The binder covers a surface of the bacterial ribonuclease P protein component where a helix meets several strands, forming a hydrophobic patch bordered by lysines and arginines. All structures and binding effects described here are model predictions, not experimental findings.

Target sequence: MAEYTLSKAERLNSKAMIERLFAGGNKSFPAFPLRVVYMWLDASEGEAPVSILISVPKKRFKRAVKRNLVKRRVREAYRKNKQLLTDALVAKNKRLVLAFIWLDNEIHPSAEIEGKVKRLLFHIMEKIE

Starting binder, an 83-residue minibinder that docks through helices 1 and 3: DEDEEEDASTEKFFNFLAKAFRKFIKRKGASSGSGSFTTEEFEKFLQKQRKKYQRKNPEEGDEDVEEEFIDAFLDIFEAYLDN

Co-folded model of the target and the binder:
């Protein structure tokens, strides 16, 4: 149930999210081996408070298996740690478009990735007005 | 914190590319009615925009960060085309 709903939102959100990212007004913050690019949106009825995209460029890993492994680890780290951010966004009636960008040529352990994702999400939470 | 100053400069470059991308997509869709274009076409477009940005902002920018964003845009663009 939850997996199916998130997967469906990701497909829809990847195209719509890309178009929103190109609207301008994006913010950026690094926590190597990741960077986030994010944009505030007005809350919309029926829309998830956060839409995420995870980019692992082909120049970093030529093999799709490696790129997909990194994406899964980043997505899992996000899922495990998103609650405070999503609650804060709902409380303030805001939405967020969030893109994680992978910056390294090596795969990192899940625990390290989770630490960096937590730092990135905390940074974003501090910027909620 | 140098991270906040560096982020402002990187945000400027990202948003420059984003604005240029929107024009690229709109123009291709309007001219052909199909919106069909390739990743290679988009890469060439992004590199031209990077050079334009560098000429307009010669003392700004970080070449490594610029490549990070171009690589990210290419990856994101491929996902856009697949949807």
């Amino acid at each position: 149930m939850a997996e199916y709903t998130l997967s469906k939102a990701e497909r829809l959100n990847s195209k719509a999210m890309i178009e929103r990212l190109f609207a301008g007004g994006n913010k950026s913050f690094p926590a190597f081996p990741l960077r986030v690019v994010y944009m505030w949106l007005d809350a919309s009825e029926g829309e998830a408070p956060v839409s995420i995209l995870i980019s692992v460029p082909k120049k970093r890993f030529k093999r799709a298996v490696k790129r997909n492994l990194v994406k899964r680890r980043v997505r899992e780290a996000y899922r495990k740690n998103k609650q405070l951010l999503t609650d804060a966004l709902v409380a303030k009636n805001k939405r967020l478009v969030l893109a994680f960008i992978w910056l390294d040529n090596e795969i990192h352990p899940s625990a390290e990735i989770e630490g960096k994702v937590k730092r990135l999400l905390f940074h974003i939470m501090e910027k909620i007005e | 914190d140098e991270d906040e100053e560096e982020d402002a400069s990187t945000e400027k470059f990202f948003n420059f590319l984003a604005k240029a991308f929107r024009k690229f997509i709109k123009r291709k869709g309007a001219s052909s009615g199909s919106g069909s274009f390739t990743t290679e076409e988009f890469e060439k477009f992004l590199q031209k925009q990077r050079k334009k940005y560098q000429r307009k902002n010669p003392e700004e920018g970080d070449e490594d960060v610029e490549e990070e964003f171009i690589d990210a845009f290419l990856d994101i663009f491929e996902a856009y085309l697949d949807n």

Problem: What does D7E/E11Q/F14I, in helix 1, do to the starting design?

Solution: The modelled interface improves, and this becomes the running best. Binder Q11 keeps the glutamate's hydrogen bond to the target's S28 backbone and adds bonds to the N26 backbone and both residues' side chains, plausibly because an amide can donate as well as accept. Binder E7 retains the salt bridge to target R35, while I14 keeps target V37 but leaves N26. No swap can be credited alone.

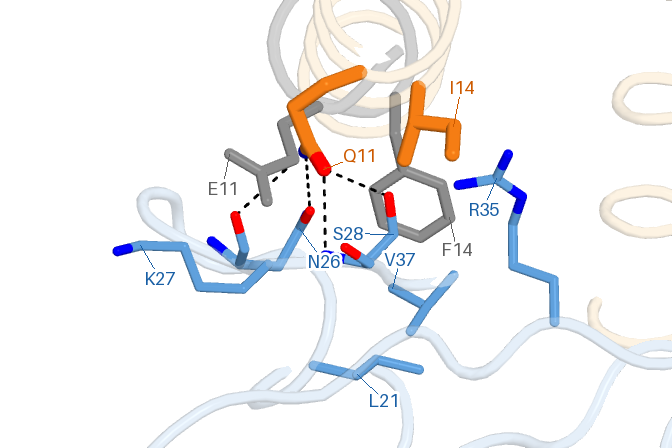
E11Q/F14I, with old side chains gray and new ones orange, near target N26, S28 and V37 in blue. In every panel, a dashed line is a polar contact in that particular model; only those that persist from model to model count as bonds in the text.

Problem: How does E68A/Y80W/N83Q, in helix 3 and the tail, fare?

Solution: It ranks far worse. In the running best, binder E68 pairs with target R60, Y80 hydrogen-bonds to target E19, and N83 rests on target S14. Losing the charge or the hydroxyl may matter, but the variant cannot be placed reliably.

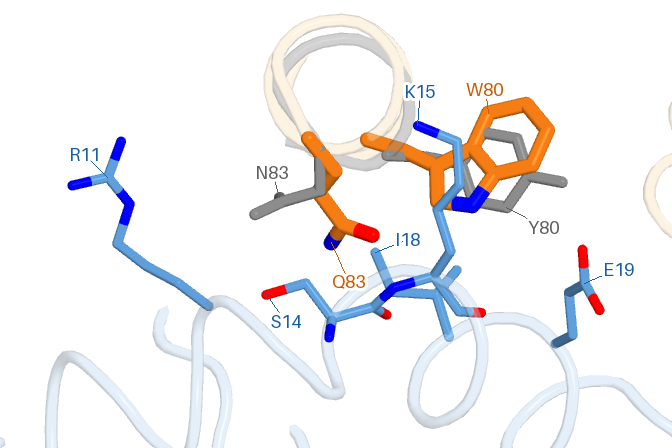
Y80W/N83Q overlaid on the earlier pose, near target S14, K15 and E19.

Problem: What follows from T10A/A18D/R22D in helix 1?

Solution: Predicted affinity decreases sharply, leaving the pose uncertain. Binder T10 only grazes the target, but A18 and R22 both lie against target F22. Aspartates probably make poor neighbours for that ring, since shielding a charge from water is costly.

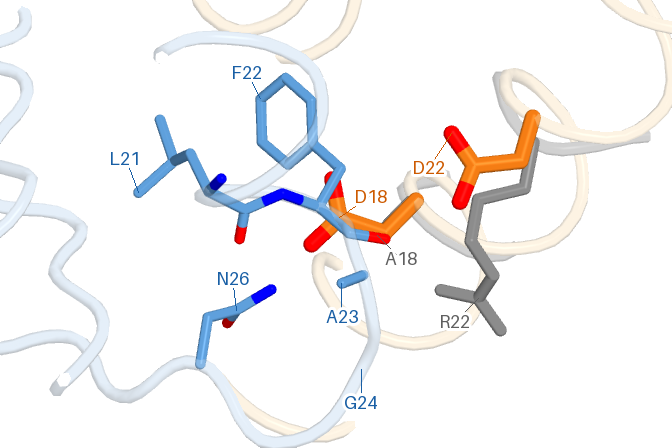
A18D/R22D on the earlier pose, beside target F22 and A23.

Problem: Does D75L/Y80W/L81Y, in helix 3, help or hurt?

Solution: It is expected to hurt greatly. Binder D75 hydrogen-bonds to target S55 and the V56 backbone, which a leucine side chain cannot do. The Y80 hydroxyl also goes, while L81 has little contact to lose. The new contacts are uncertain.

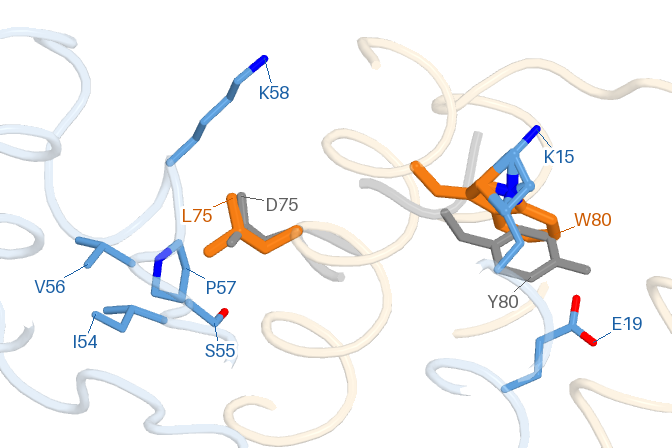
D75L/Y80W with target K15, E19, S55 and V56.

Problem: How does I14R/F21L/E68Q, spanning both contact helices, compare?

Solution: This trial ranks far worse and yields no dependable pose. It puts a charge where binder I14 meets target V37, shrinks the side chain against target I18, E19 and F22, and neutralizes the partner of target R60. Any of these could contribute.

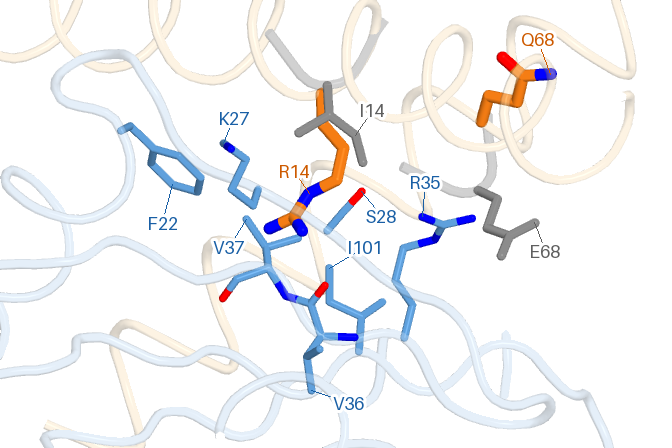
I14R/E68Q on the earlier pose, near target R35, V37 and I101.

Problem: What happens with T10E/V65M/F69M?

Solution: Predicted affinity increases, and these swaps are carried forward. Binder T10 only brushes target R35, whereas E10 forms a salt bridge with it, taking over from E7. Binder M69 keeps the phenylalanine's contacts with target R35 and I101, and M65 just reaches R35. Elsewhere, binder D71 replaces E68 as the partner of target R60, and I14 leaves target V37. A well-placed acid and flexible packing may suit the arginine's charged tip and long stem.

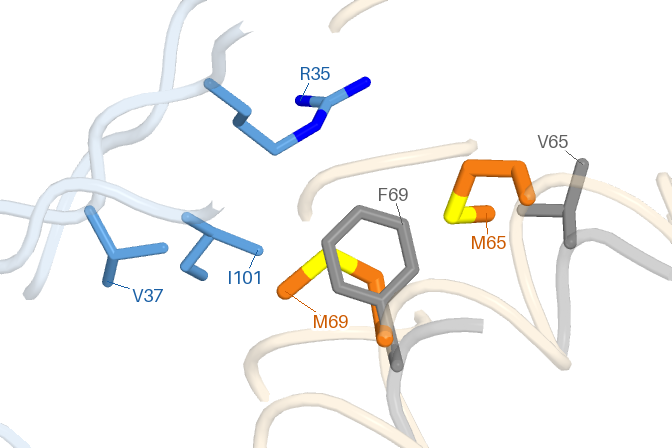
V65M/F69M with target R35, V37 and I101.

Problem: What is the effect of A79Q/N83Q, near the binder's C-terminus?

Solution: The pair is computed to be favorable and joins the running best. Where A79 hardly reaches the target, Q79 lies against target L53 and hydrogen-bonds to the I54 backbone. Binder Q83 shifts a hydrogen bond from the target's N13 backbone to that of S14 and adds contact with K15 and I18. Glutamine's reach seems useful here, although binder D75 loses its bond to target V56.

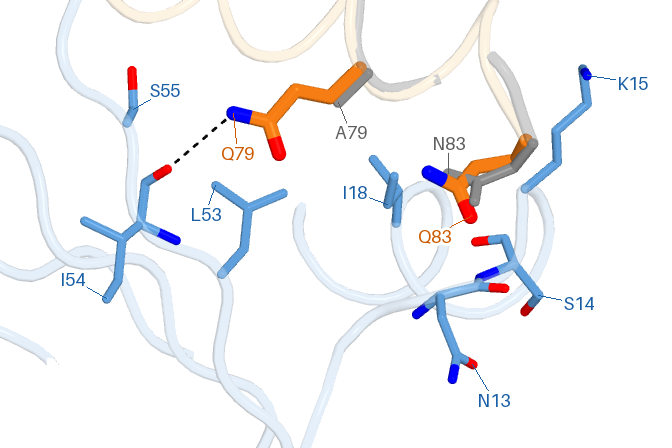
A79Q/N83Q with target S14, K15, L53 and I54.

Problem: Where does A18E/R27K/Y80W rank?

Solution: It ranks far worse than the running best, with no trustworthy pose. Binder R27 has no lasting target contact, so suspicion falls on the acid introduced beside target F22 and the bulkier ring beside target K15, I18 and E19.

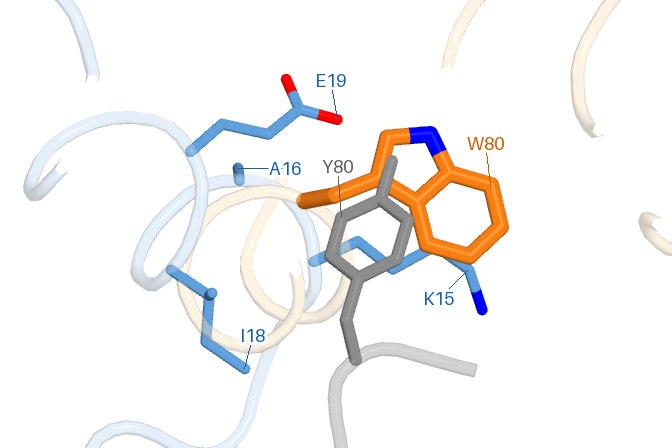
Y80W on the earlier pose, near target K15, I18 and E19.

Problem: And A18E/E68A/Y80W?

Solution: This is computed to be strongly unfavorable. It repeats two swaps from the previous trial and trims binder E68, which now rests on target L103. With the pose unresolved, the contacts cannot say which matters most.

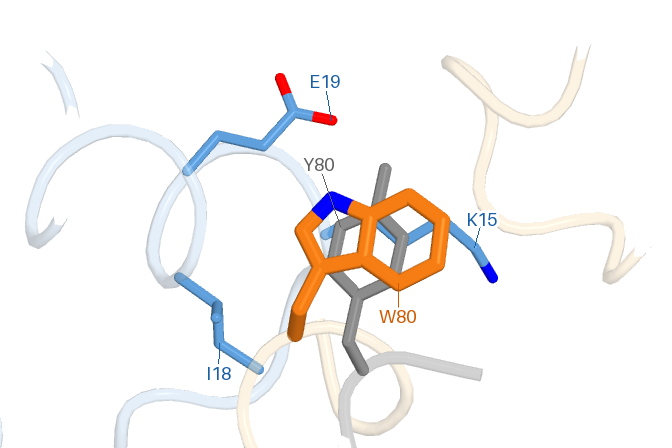
Y80W superimposed on the earlier pose, with target K15, I18 and E19.

Problem: What does I14F/A18E/A72G do?

Solution: The modelled interface deteriorates markedly, despite new contacts. Binder F14 trades target R35 for N26 and V37, and E18 stays on target F22 while bonding to N26. However, binder Q11 loses hydrogen bonds to target N26 and S28, and G72 exchanges packing on target I101 for a backbone bond to S55. Those losses, or glycine's tendency to loosen helices, may outweigh the gains.

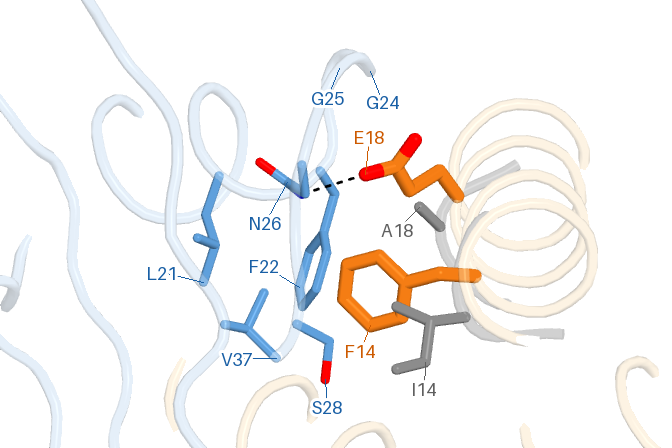
I14F/A18E with target F22, G24, N26 and V37.

Problem: How does the pair I14F/E68A fare?

Solution: Predicted affinity decreases steeply, and no clear pose emerges. The swaps replace the side chains lying on target R35 and L103, respectively. Phenylalanine occupies position 14 in the starting design, so it may fit its new neighbours less well, or the loss of E68 may dominate.

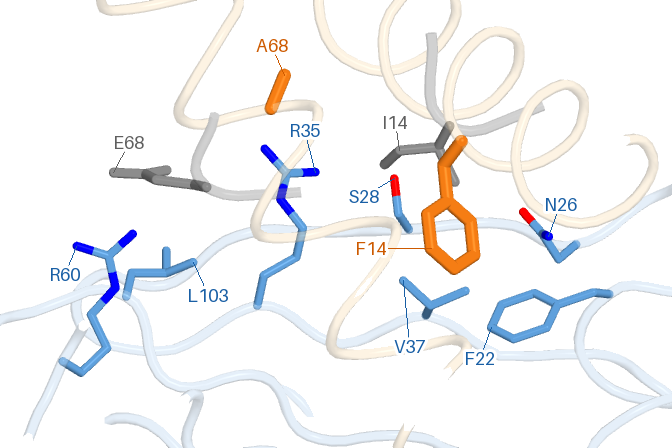
I14F/E68A on the earlier pose, near target R35, V37 and L103.

Problem: What about I14F/E68A/Y80W?

Solution: It too ranks far worse than the running best, without a reliable pose. Tryptophan alters the ring facing target E19, but the other two swaps fare badly without it, so this trial says little about position 80.

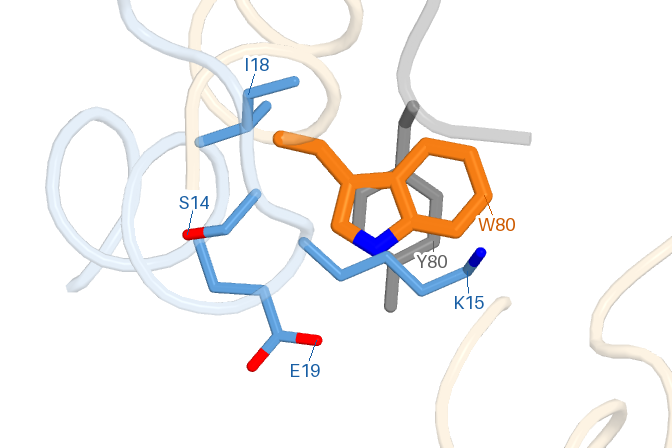
Y80W on the earlier pose, beside target S14, K15, I18 and E19.

Problem: What comes of I14F/R22S/D64E?

Solution: It is expected to hurt considerably. Binder R22 covers target F22 and A23 and bonds to the F22 backbone, whereas the short serine scarcely reaches them. Binder F14 moves from target R35 to F22, N26 and V37, and position 64 stays off the interface. Binder Q11 again loses a bond to target S28, suggesting that F14 may disturb it.

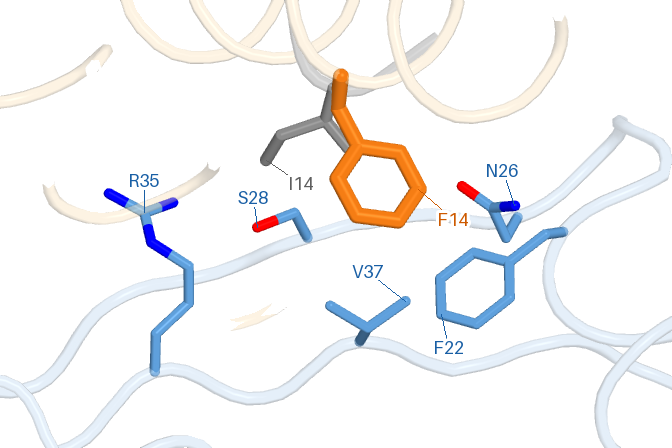
I14F with target F22, N26, S28 and V37.

Problem: How does the design respond to E10I/E68I/E78M?

Solution: The change is computed to be highly unfavorable. Binder E10 and E78 form salt bridges with target R35 and K58, which hydrophobic replacements cannot keep, and E68 touches target L103. The new pose is uncertain, but removing three acids probably weakens attraction to this basic surface.

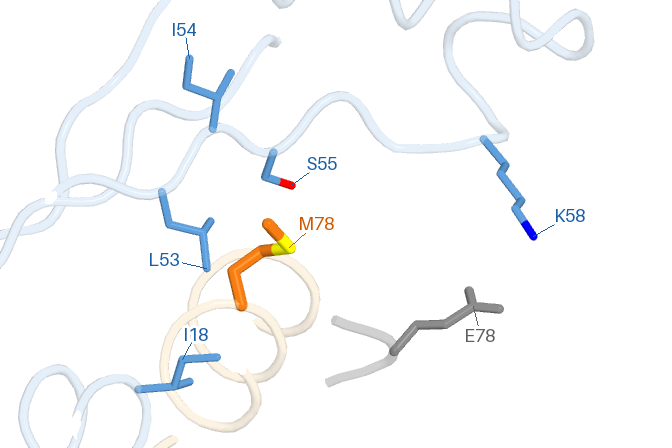
E78M on the earlier pose, near target S55 and K58.

Problem: What is the outcome of R22S/D75N/Y80W?

Solution: Predicted affinity decreases greatly. The original side chains hydrogen-bond to the target's F22 backbone, S55 and E19, respectively. Asparagine could still bond but lacks the charge, and without a credible pose the cause remains open.

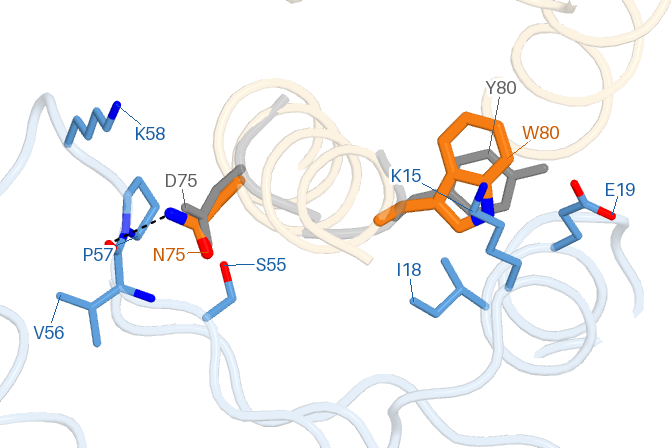
D75N/Y80W with target E19, S55 and P57.

Problem: Does E10Q/Q11R/D75S change the ranking?

Solution: It ranks far worse, and its placement is doubtful. Glutamine cannot keep the salt bridge to target R35, arginine brings positive charge beside target K27, and serine may fall short of target S55 and P57.

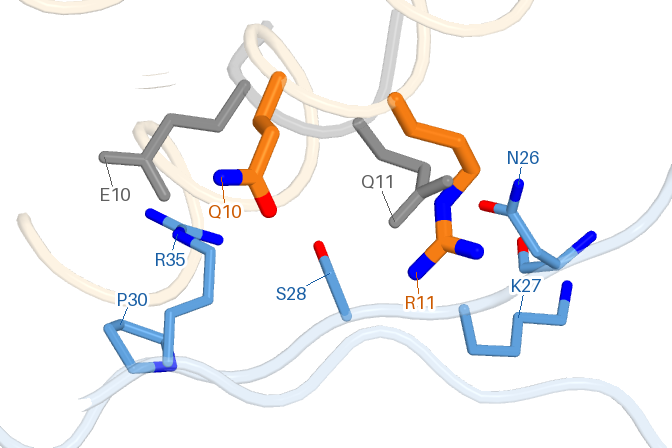
E10Q/Q11R on the earlier pose, near target N26, K27, S28 and R35.

The best design overall carries D7E/T10E/E11Q/F14I/V65M/F69M/A79Q/N83Q. It ranks far better than the start, and its interface is predicted with confidence.

Final sequence: DEDEEEEASEQKFINFLAKAFRKFIKRKGASSGSGSFTTEEFEKFLQKQRKKYQRKNPEEGDEDMEEEMIDAFLDIFEQYLDQ

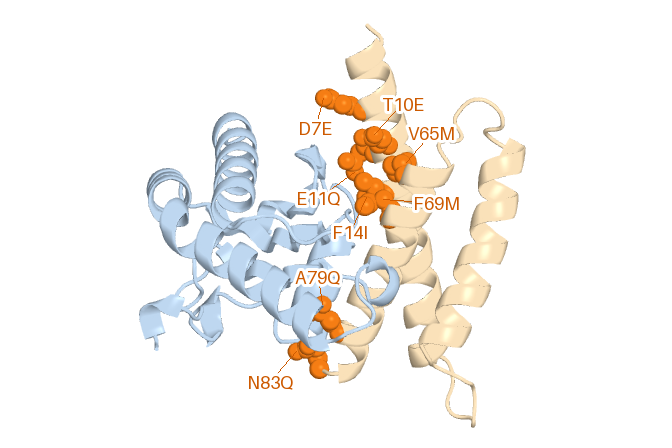
The final complex, with the target pale blue, the binder pale orange and side chains that differ from the start as orange spheres.

The predictions favor a hydrophobic centre, with binder A18, F21, F73 and I76 around target F22, M69 and A72 on target I101, and I14 against target R35. Around it they favor acids facing basic residues: binder E10 for target R35, D71 for K59 and R60, and E78 for K58. Long polar side chains at binder Q11, R22, Q79 and Q83 reach the target's backbone, while D75 and Y80 hydrogen-bond to target S55 and E19.

The predictions disfavor combinations that remove interface acids, put an acid at binder position 18, shorten R22, or introduce phenylalanine or arginine at 14 or tryptophan at 80. Since no swap is tried alone, these preferences are firmer for the combinations than for any single residue.